Mutating a minibinder against a bacterial protein

The target is a bacterial protein annotated as "Signal peptide prediction".

Target sequence: MKPVTVFRYLWALPNSSIGLLLLVPAVLSDGRIRLVDGVLEISGKAAAWVLERIPFVGPADALTLGHVVLGRSEEILQQWRSHEQVHVRQYERWGPFFIPAYAFSSLYARMKGRDGYFGNRFETEAFMSEKDIIT

Starting binder sequence: SQMIMMLKMMIKQLKKQIRKVNKKMRKVMKKMKKAYKDINSPKNQKKLEKLMRKYMMIAKQHVALRIMLKKVQKMLQKALSQ

This is the structural model for those sequences.
């Protein structure tokens, strides 16, 4: 593993560790786990349970925590893979500061009369990097 | 065997609709990138948000079609094994 890759994982590790806590429930609930480009994708009942109960955000179809991505289904994970991979790179850049930076970007968007999600600069970056799904 | 033929026709139609939805998503993405080039414009900010909402709606259609295709493919596999 290249040294810069090790630093990226270490810098994002606090957030990745939260996502990794879901590995045991995913295995126990017959969930799906896939490794894609150094990112751990988890779907199934445990992931769906968390995705319906995200604090302050509410229900979501997918959630990125460091190098872990939760999705309600494999189809949703495949659909948003490029989008969520951008969030992984953002976690690698910002480390433990990403979640505060994301929250501030949403707040700033609302202060300007924009939607907190669609006006968020991190979400805009992720949408601009969307790629076709190969079927 | 009328069931097997029907399932094969459903799969063909679902794959056709998925291709159409992929084409729509690509068209919306091109418009999003165009609006993003001058994102400081309040007009382009509003346009980008509308396009992003449209992109998400079309993506939900894409997911729904892929889920349905998987279900019909499983039904066909079961029918062929009987």
């Amino acid at each position: 593993m290249k040294p810069v890759t090790v630093f990226r994982y270490l810098w994002a590790l606090p957030n990745s560790s939260i996502g990794l806590l879901l590995l045991v429930p995913a295995v126990l609930s017959d969930g799906r786990i896939r490794l894609v480009d150094g990112v751990l994708e988890i779907s199934g009942k445990a992931a769906a349970w968390v995705l319906e109960r995200i604090p302050f955000v509410g229900p979501a179809d997918a959630l990125t925590l460091g190098h872990v991505v939760l999705g309600r289904s494999e189809e949703i994970l495949q659909q948003w893979r490029s989008h969520e991979q951008v969030h992984v790179r953002q976690y690698e850049r910002w480390g433990p500061f990403f979640i505060p930076a994301y929250a501030f970007s949403s707040l700033y968007a609302r202060m300007k009369g924009r939607d907190g999600y669609f006006g968020n600069r991190f979400e805009t970056e992720a949408f601009m990097s969307e790629k076709d799904i190969i079927t | 065997s009328q069931m097997i033929m029907m399932l094969k026709m459903m799969i063909k139609q679902l794959k056709k609709q998925i291709r159409k939805v992929n084409k729509k998503m690509r068209k919306v993405m091109k418009k999003m990138k165009k609006a993003y080039k001058d994102i400081n414009s309040p007009k382009n900010q509003k346009k980008l948000e509308k396009l992003m909402r449209k992109y998400m709606m079309i993506a939900k259609q894409h997911v729904a079609l892929r889920i349905m295709l998987k279900k019909v493919q499983k039904m066909l596999q079961k029918a062929l094994s009987q």

All structures and binding outcomes here are computed predictions, with no affinity measurements behind them.

The first candidate carries Ile18Arg and Ala59Tyr, which, per the model, probably lower affinity sharply relative to the starting design. Tyr59 keeps alanine's contacts with target Gln79 and Trp80, adding Ile133 and a hydrogen bond to the Gln79 backbone. However, Arg18 finds no steady partner, and binder Arg26 and Met29 lose target Asp132 and Glu130. The bulky ring may displace its neighbors, though either mutation could be responsible.

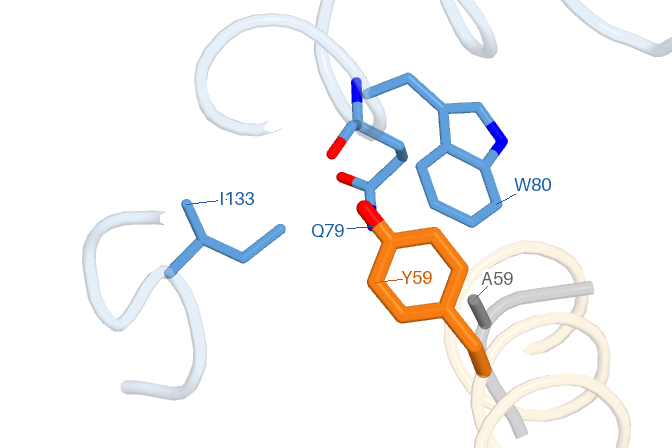
Ala59Tyr near Gln79, Trp80 and Ile133, with the old side chain gray, the new one orange and target residues blue. Here and below, any dashes link polar atoms that lie close in one sampled model; some don't hold up in repeat predictions, and the text doesn't count them.

Lys33Glu, Tyr55Ala and Arg66Glu, applied to the starting binder, yield a much looser predicted complex, with no reliable pose. Lys33 originally rests on target Met128, Tyr55 on Trp80, Phe127 and Glu130, and Arg66 hydrogen-bonds to Glu75, Gln78 and Gln79. Removing the ring and placing an acid beside Glu75 are both plausible costs.

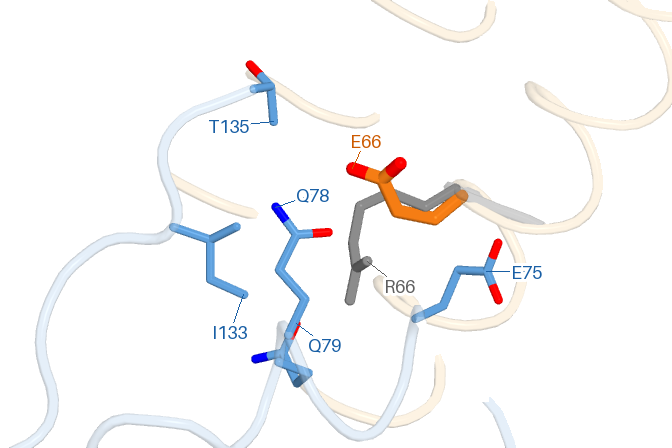
Arg66Glu laid onto the earlier pose, near target Glu75, Gln78 and Gln79.

The binder bearing His62Met and Lys70Asn is predicted to stick better than the starting design. Met62 packs against target Gln79, giving up histidine's hydrogen bond there and its contact with Ile133. Asn70 replaces a salt bridge to target Glu75 with a hydrogen bond. These contacts do not explain the gain. Both mutations are carried forward in the best design so far.

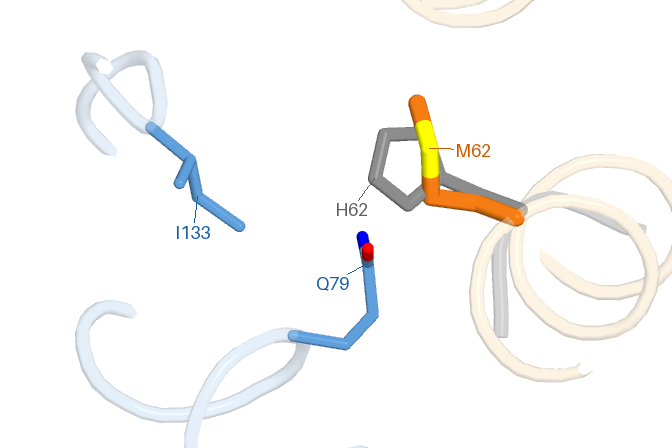
His62Met beside target Gln79 and Ile133.

With Arg26Glu, computed binding is about equal to that of the best design so far, and the mutation is not kept. Arg26, on the first helix, now only grazes target Asp132, and Glu26 only grazes Ile133. Such a marginal position apparently tolerates charge reversal.

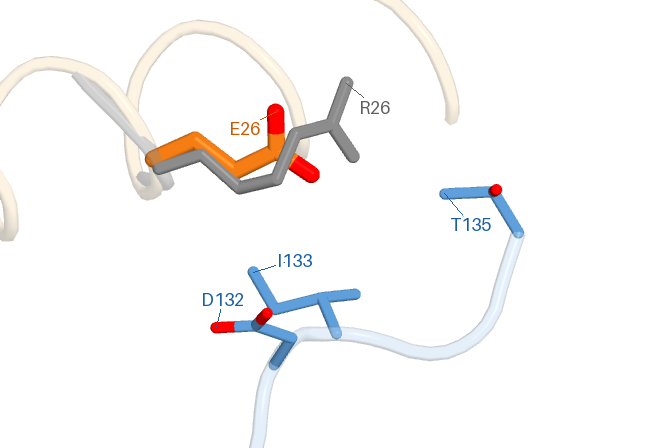
Arg26Glu near target Asp132, Ile133 and Thr135.

The candidate with Asn22His and Tyr55Val is judged highly detrimental to predicted binding, and no dependable pose emerges. Asn22 scarcely reaches target Ile133, whereas Tyr55 lies against Trp80 and Phe127 and now hydrogen-bonds to Glu130. Valine is short and cannot form that bond, making it the likelier cause.

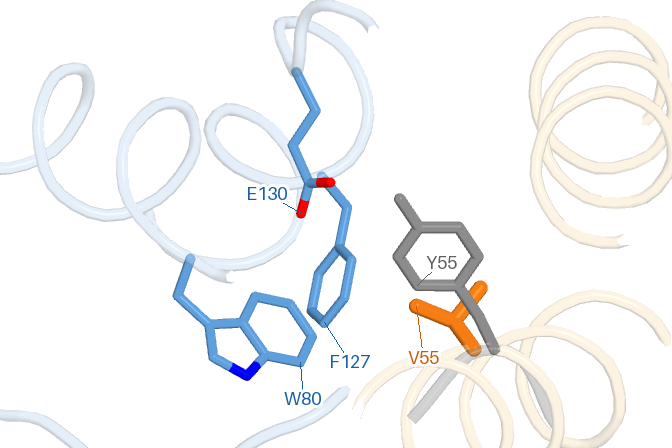
Tyr55Val laid onto the earlier pose, near target Trp80, Phe127 and Glu130.

Met52Phe, Arg53Lys and Asn70Arg, compared with the best design so far, produce far looser modelled binding in a different pose. Met52 fits among target Phe118, Thr124 and Phe127, but Phe52 meets Arg114 and Gly119 instead. Lys53 loses arginine's contacts with target Asp115 and Phe118, and Arg70 leaves Glu75 for Asp61 and Ile76. A rigid ring may not fit where flexible methionine does.

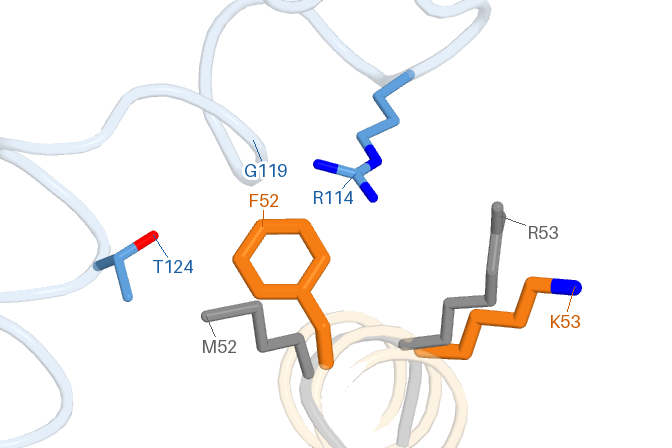
Met52Phe and Arg53Lys, with the old binder laid onto the new pose, near target Arg114, Gly119 and Thr124.

According to the model, Tyr55Arg, Ile67Val and Asn70Lys probably leave affinity about unchanged, and none is retained. Arg55 still packs on target Trp80 and Phe127 and forms a salt bridge with Glu130. Val67 keeps its contact with target Glu75, while Lys70 pairs with Glu74 and Glu75. Position 55 evidently need not be aromatic, perhaps provided it offers Glu130 a polar partner.

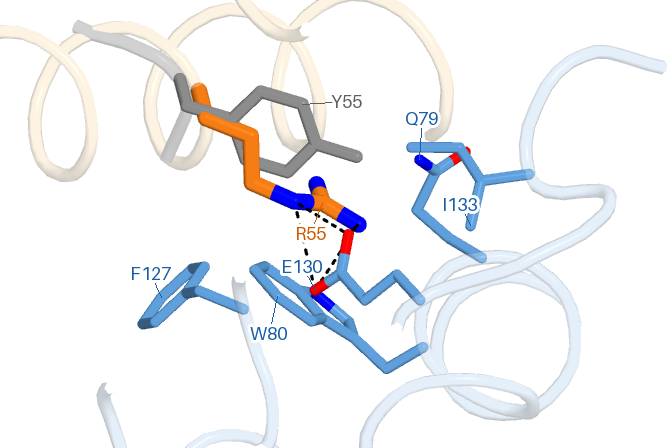
Tyr55Arg among target Trp80, Phe127 and Glu130.

Applying Arg26Leu, Met32Leu and Arg53Val gives a much weaker predicted binder that cannot be placed with confidence. Arg26 contributes little beforehand, while Met32 covers target Phe127 and Met128. Arg53 pairs with target Asp115 and leans on Phe118. Valine has neither its charge nor its reach, which may account for much of the loss.

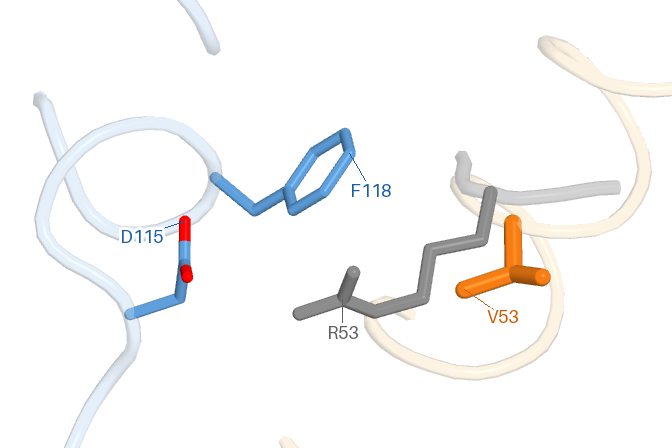
Arg53Val laid onto the earlier pose, near target Asp115 and Phe118.

The binder bearing Asn22Asp, Met25Val and Tyr36Phe is expected to hold the target far less well than the best design so far. Asp22 still brushes target Ile133, Val25 trades a faint touch on Gln79 for packing on Ile133, and Phe36 keeps tyrosine's contacts with Thr124 and Met128. Binder Lys33 loses Met128, but these small shifts leave so large a drop unexplained.

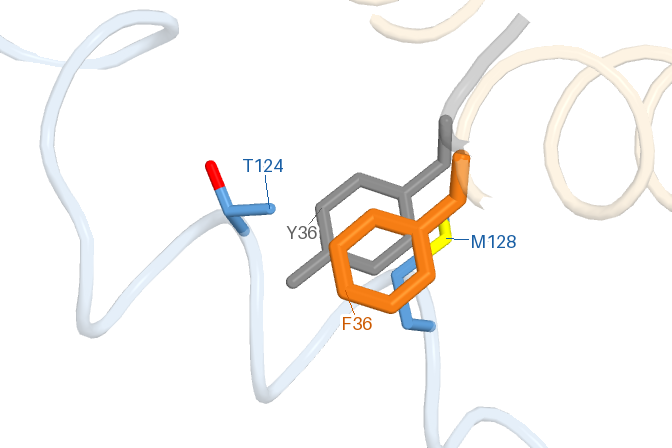
Tyr36Phe against target Thr124 and Met128.

For Asn40Asp, the computed result matches the best design so far, which stands. The residue sits in the loop between the binder's helices, and neither side chain makes steady contact with the target, so the added charge presumably matters little.

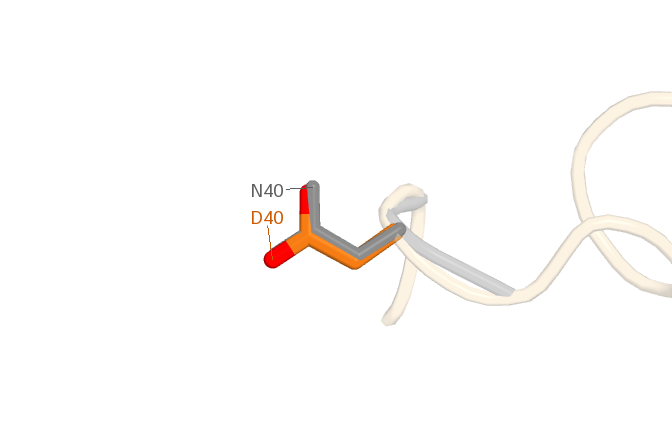
Asn40Asp, with no target residue close enough to show.

The Tyr36Glu, Leu48Lys and Arg66Ala candidate proves strongly detrimental in the prediction, leaving the pose uncertain. Tyr36 packs on target Thr124 and Met128, which Leu48 also touches lightly, so the first two mutations put charges against a largely nonpolar patch. Alanine also removes the long side chain that meets target Glu75, Gln78 and Gln79. Any of these could contribute.

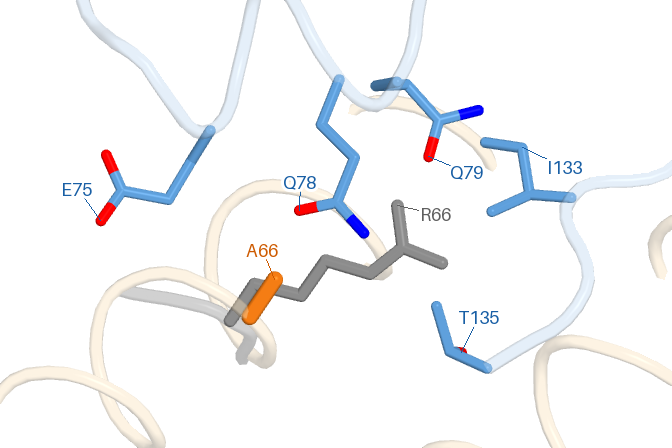
Arg66Ala laid onto the earlier pose, near target Glu75, Gln78 and Gln79.

Asn22Ile, Arg53Met and Val63Gln, set against the best design so far, produce looser predicted binding. Ile22 only skims the target's tail. Gln63 keeps valine's packing on target Ile76 and Gln79 and adds a backbone hydrogen bond to Gln79. Met53 preserves the contact with target Phe118 but cannot pair with Asp115, again suggesting that this salt bridge matters.

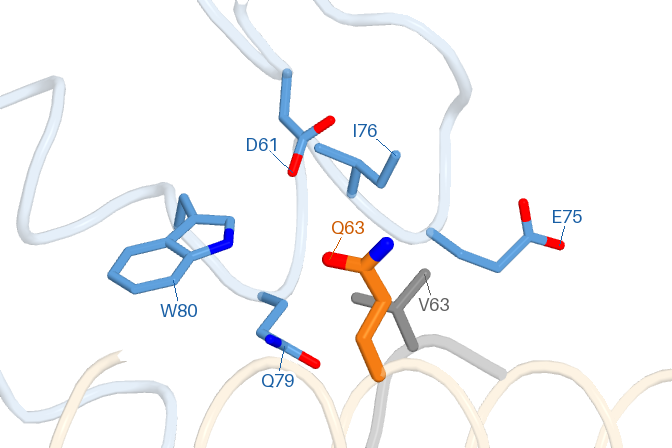
Val63Gln near target Glu75, Ile76, Gln79 and Trp80.

Per the model, Met29Leu and Met32Leu probably do not alter affinity, and neither is adopted. Leu29 stays on target Glu130 and adds Lys131, while Leu32 keeps Phe127 and Met128. Leucine seems an adequate nonpolar substitute, which points away from Met32Leu as the cause of the earlier loss with Arg26Leu and Arg53Val.

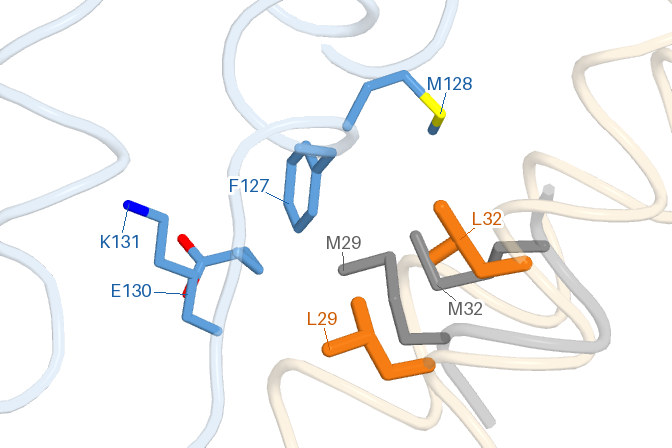
Met29Leu and Met32Leu beside target Phe127, Met128, Glu130 and Lys131.

Tyr55Asn, Ala59Lys and Arg66Leu together yield a tighter predicted binder, which becomes the best design so far. Asn55 gives up target Trp80 but retains Phe127 and the hydrogen bond to Glu130. Lys59 lies against Trp80, as alanine did, and adds a salt bridge to Glu130. Leu66 packs on target Glu75 and Gln79 without arginine's hydrogen bond. The smaller residue at 55 may make room for lysine, although no mutation can be credited alone.

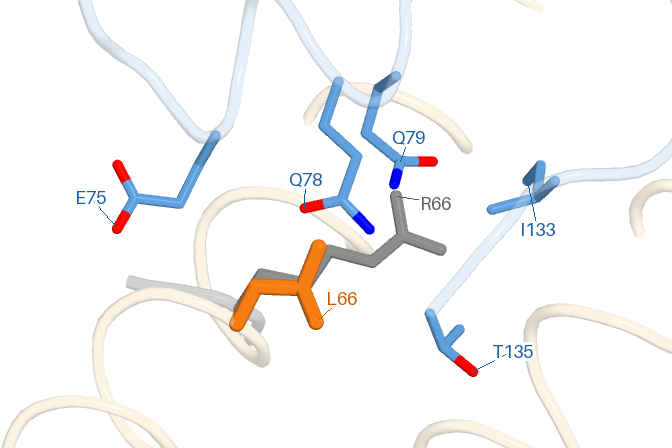
Arg66Leu near target Glu75, Gln78 and Gln79.

The binder bearing Leu69Phe is predicted to stick about as well as the best design so far and is set aside. Neither residue at this second-helix position touches the target steadily, so the larger ring apparently has nothing to grip.

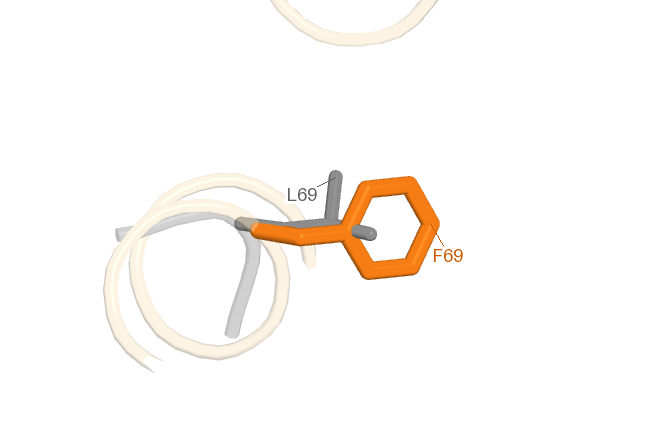
Leu69Phe, with no target residue close enough to show.

With Met25Asp, Met32Glu and Lys59Pro, computed binding falls far below the best design so far, and no convincing pose remains. Met25 has no steady partner to lose, but Glu32 puts a charge where methionine covers target Phe127. Proline removes lysine's contacts with target Trp80 and Glu130 and may distort the helix in the middle of the interface.

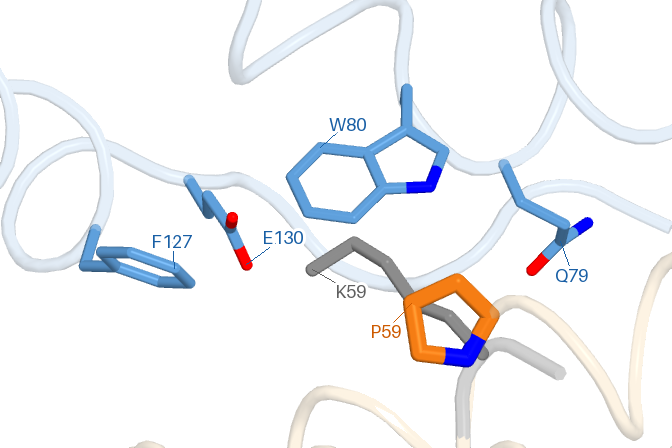
Lys59Pro laid onto the earlier pose, near target Gln79, Trp80, Phe127 and Glu130.

The Met68Pro candidate is rated beneficial for predicted binding and becomes the best design so far. Neither side chain contacts the target steadily. Elsewhere, binder Lys15, Asn22 and Met29 gain contacts with target Thr135, Asp132 and Met128, respectively, while Leu66 loses Gln79. Proline may bend the second helix and let the binder settle differently, but the contacts do not establish this.

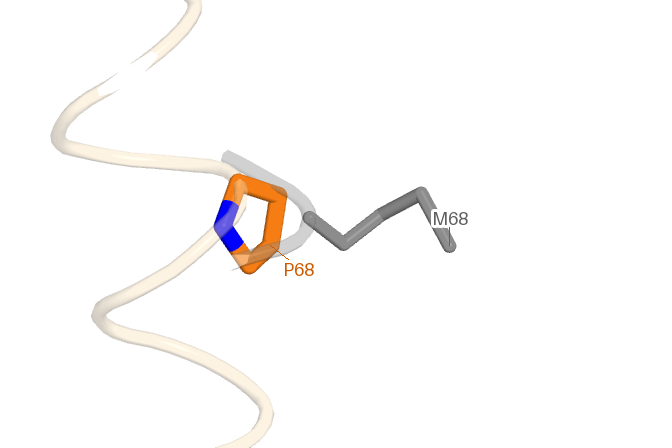
Met68Pro, with no target residue close enough to show.

Met29His, compared with the best design so far, produces equivalent modelled binding and is not kept. Methionine packs on target Met128 and Glu130, whereas histidine stays on Glu130 and hydrogen-bonds to it and to the Phe127 backbone. Both it and binder Met32 lose Met128, so polar gains may simply offset lost packing.

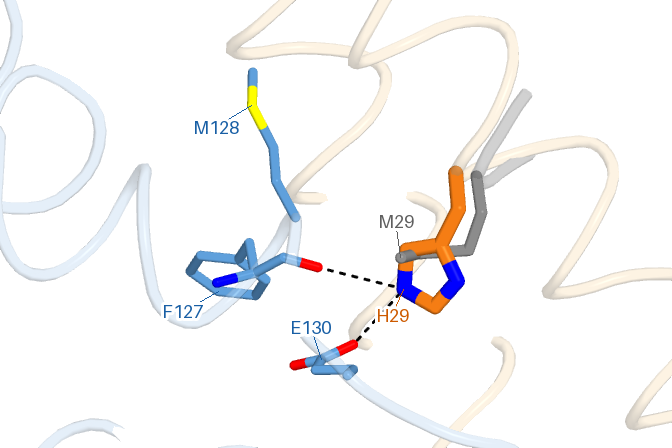
Met29His beside target Phe127, Met128 and Glu130.

The best design overall carries Tyr55Asn, Ala59Lys, His62Met, Arg66Leu, Met68Pro and Lys70Asn. It is predicted to bind far better than the starting design, with a confidently modelled interface.

Final sequence: SQMIMMLKMMIKQLKKQIRKVNKKMRKVMKKMKKAYKDINSPKNQKKLEKLMRKNMMIKKQMVALLIPLNKVQKMLQKALSQ

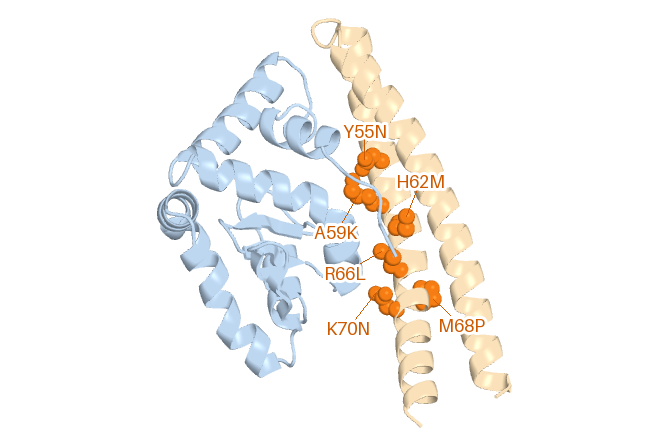
The final complex, with the target pale blue, the binder pale orange and side chains that differ from the start as orange spheres.

For this target, the predictions favor nonpolar cover over its Trp80, Phe118, Phe127 and Met128, supplied by binder Met52, Met56, Tyr36 and methionine or leucine at 32. They also favor partners for the target's acids: Arg53 for Asp115, a hydrogen-bond donor at 55 with Lys59 for Glu130, and Asn70 for Glu75. Binder Met62, Val63 and Leu66 pack along the target helix bearing Glu75 and Gln79. Proline helps at 68, apparently indirectly, while binder positions 26, 29, 40 and 69 tolerate some change.

The predictions disfavor charges at binder positions 32, 36 and 48, alanine or valine at 55, alanine or glutamate at 66, phenylalanine at 52, tyrosine or proline at 59, and replacement of Arg53. Each of these appears only alongside other mutations, so they are best treated as inferred risks.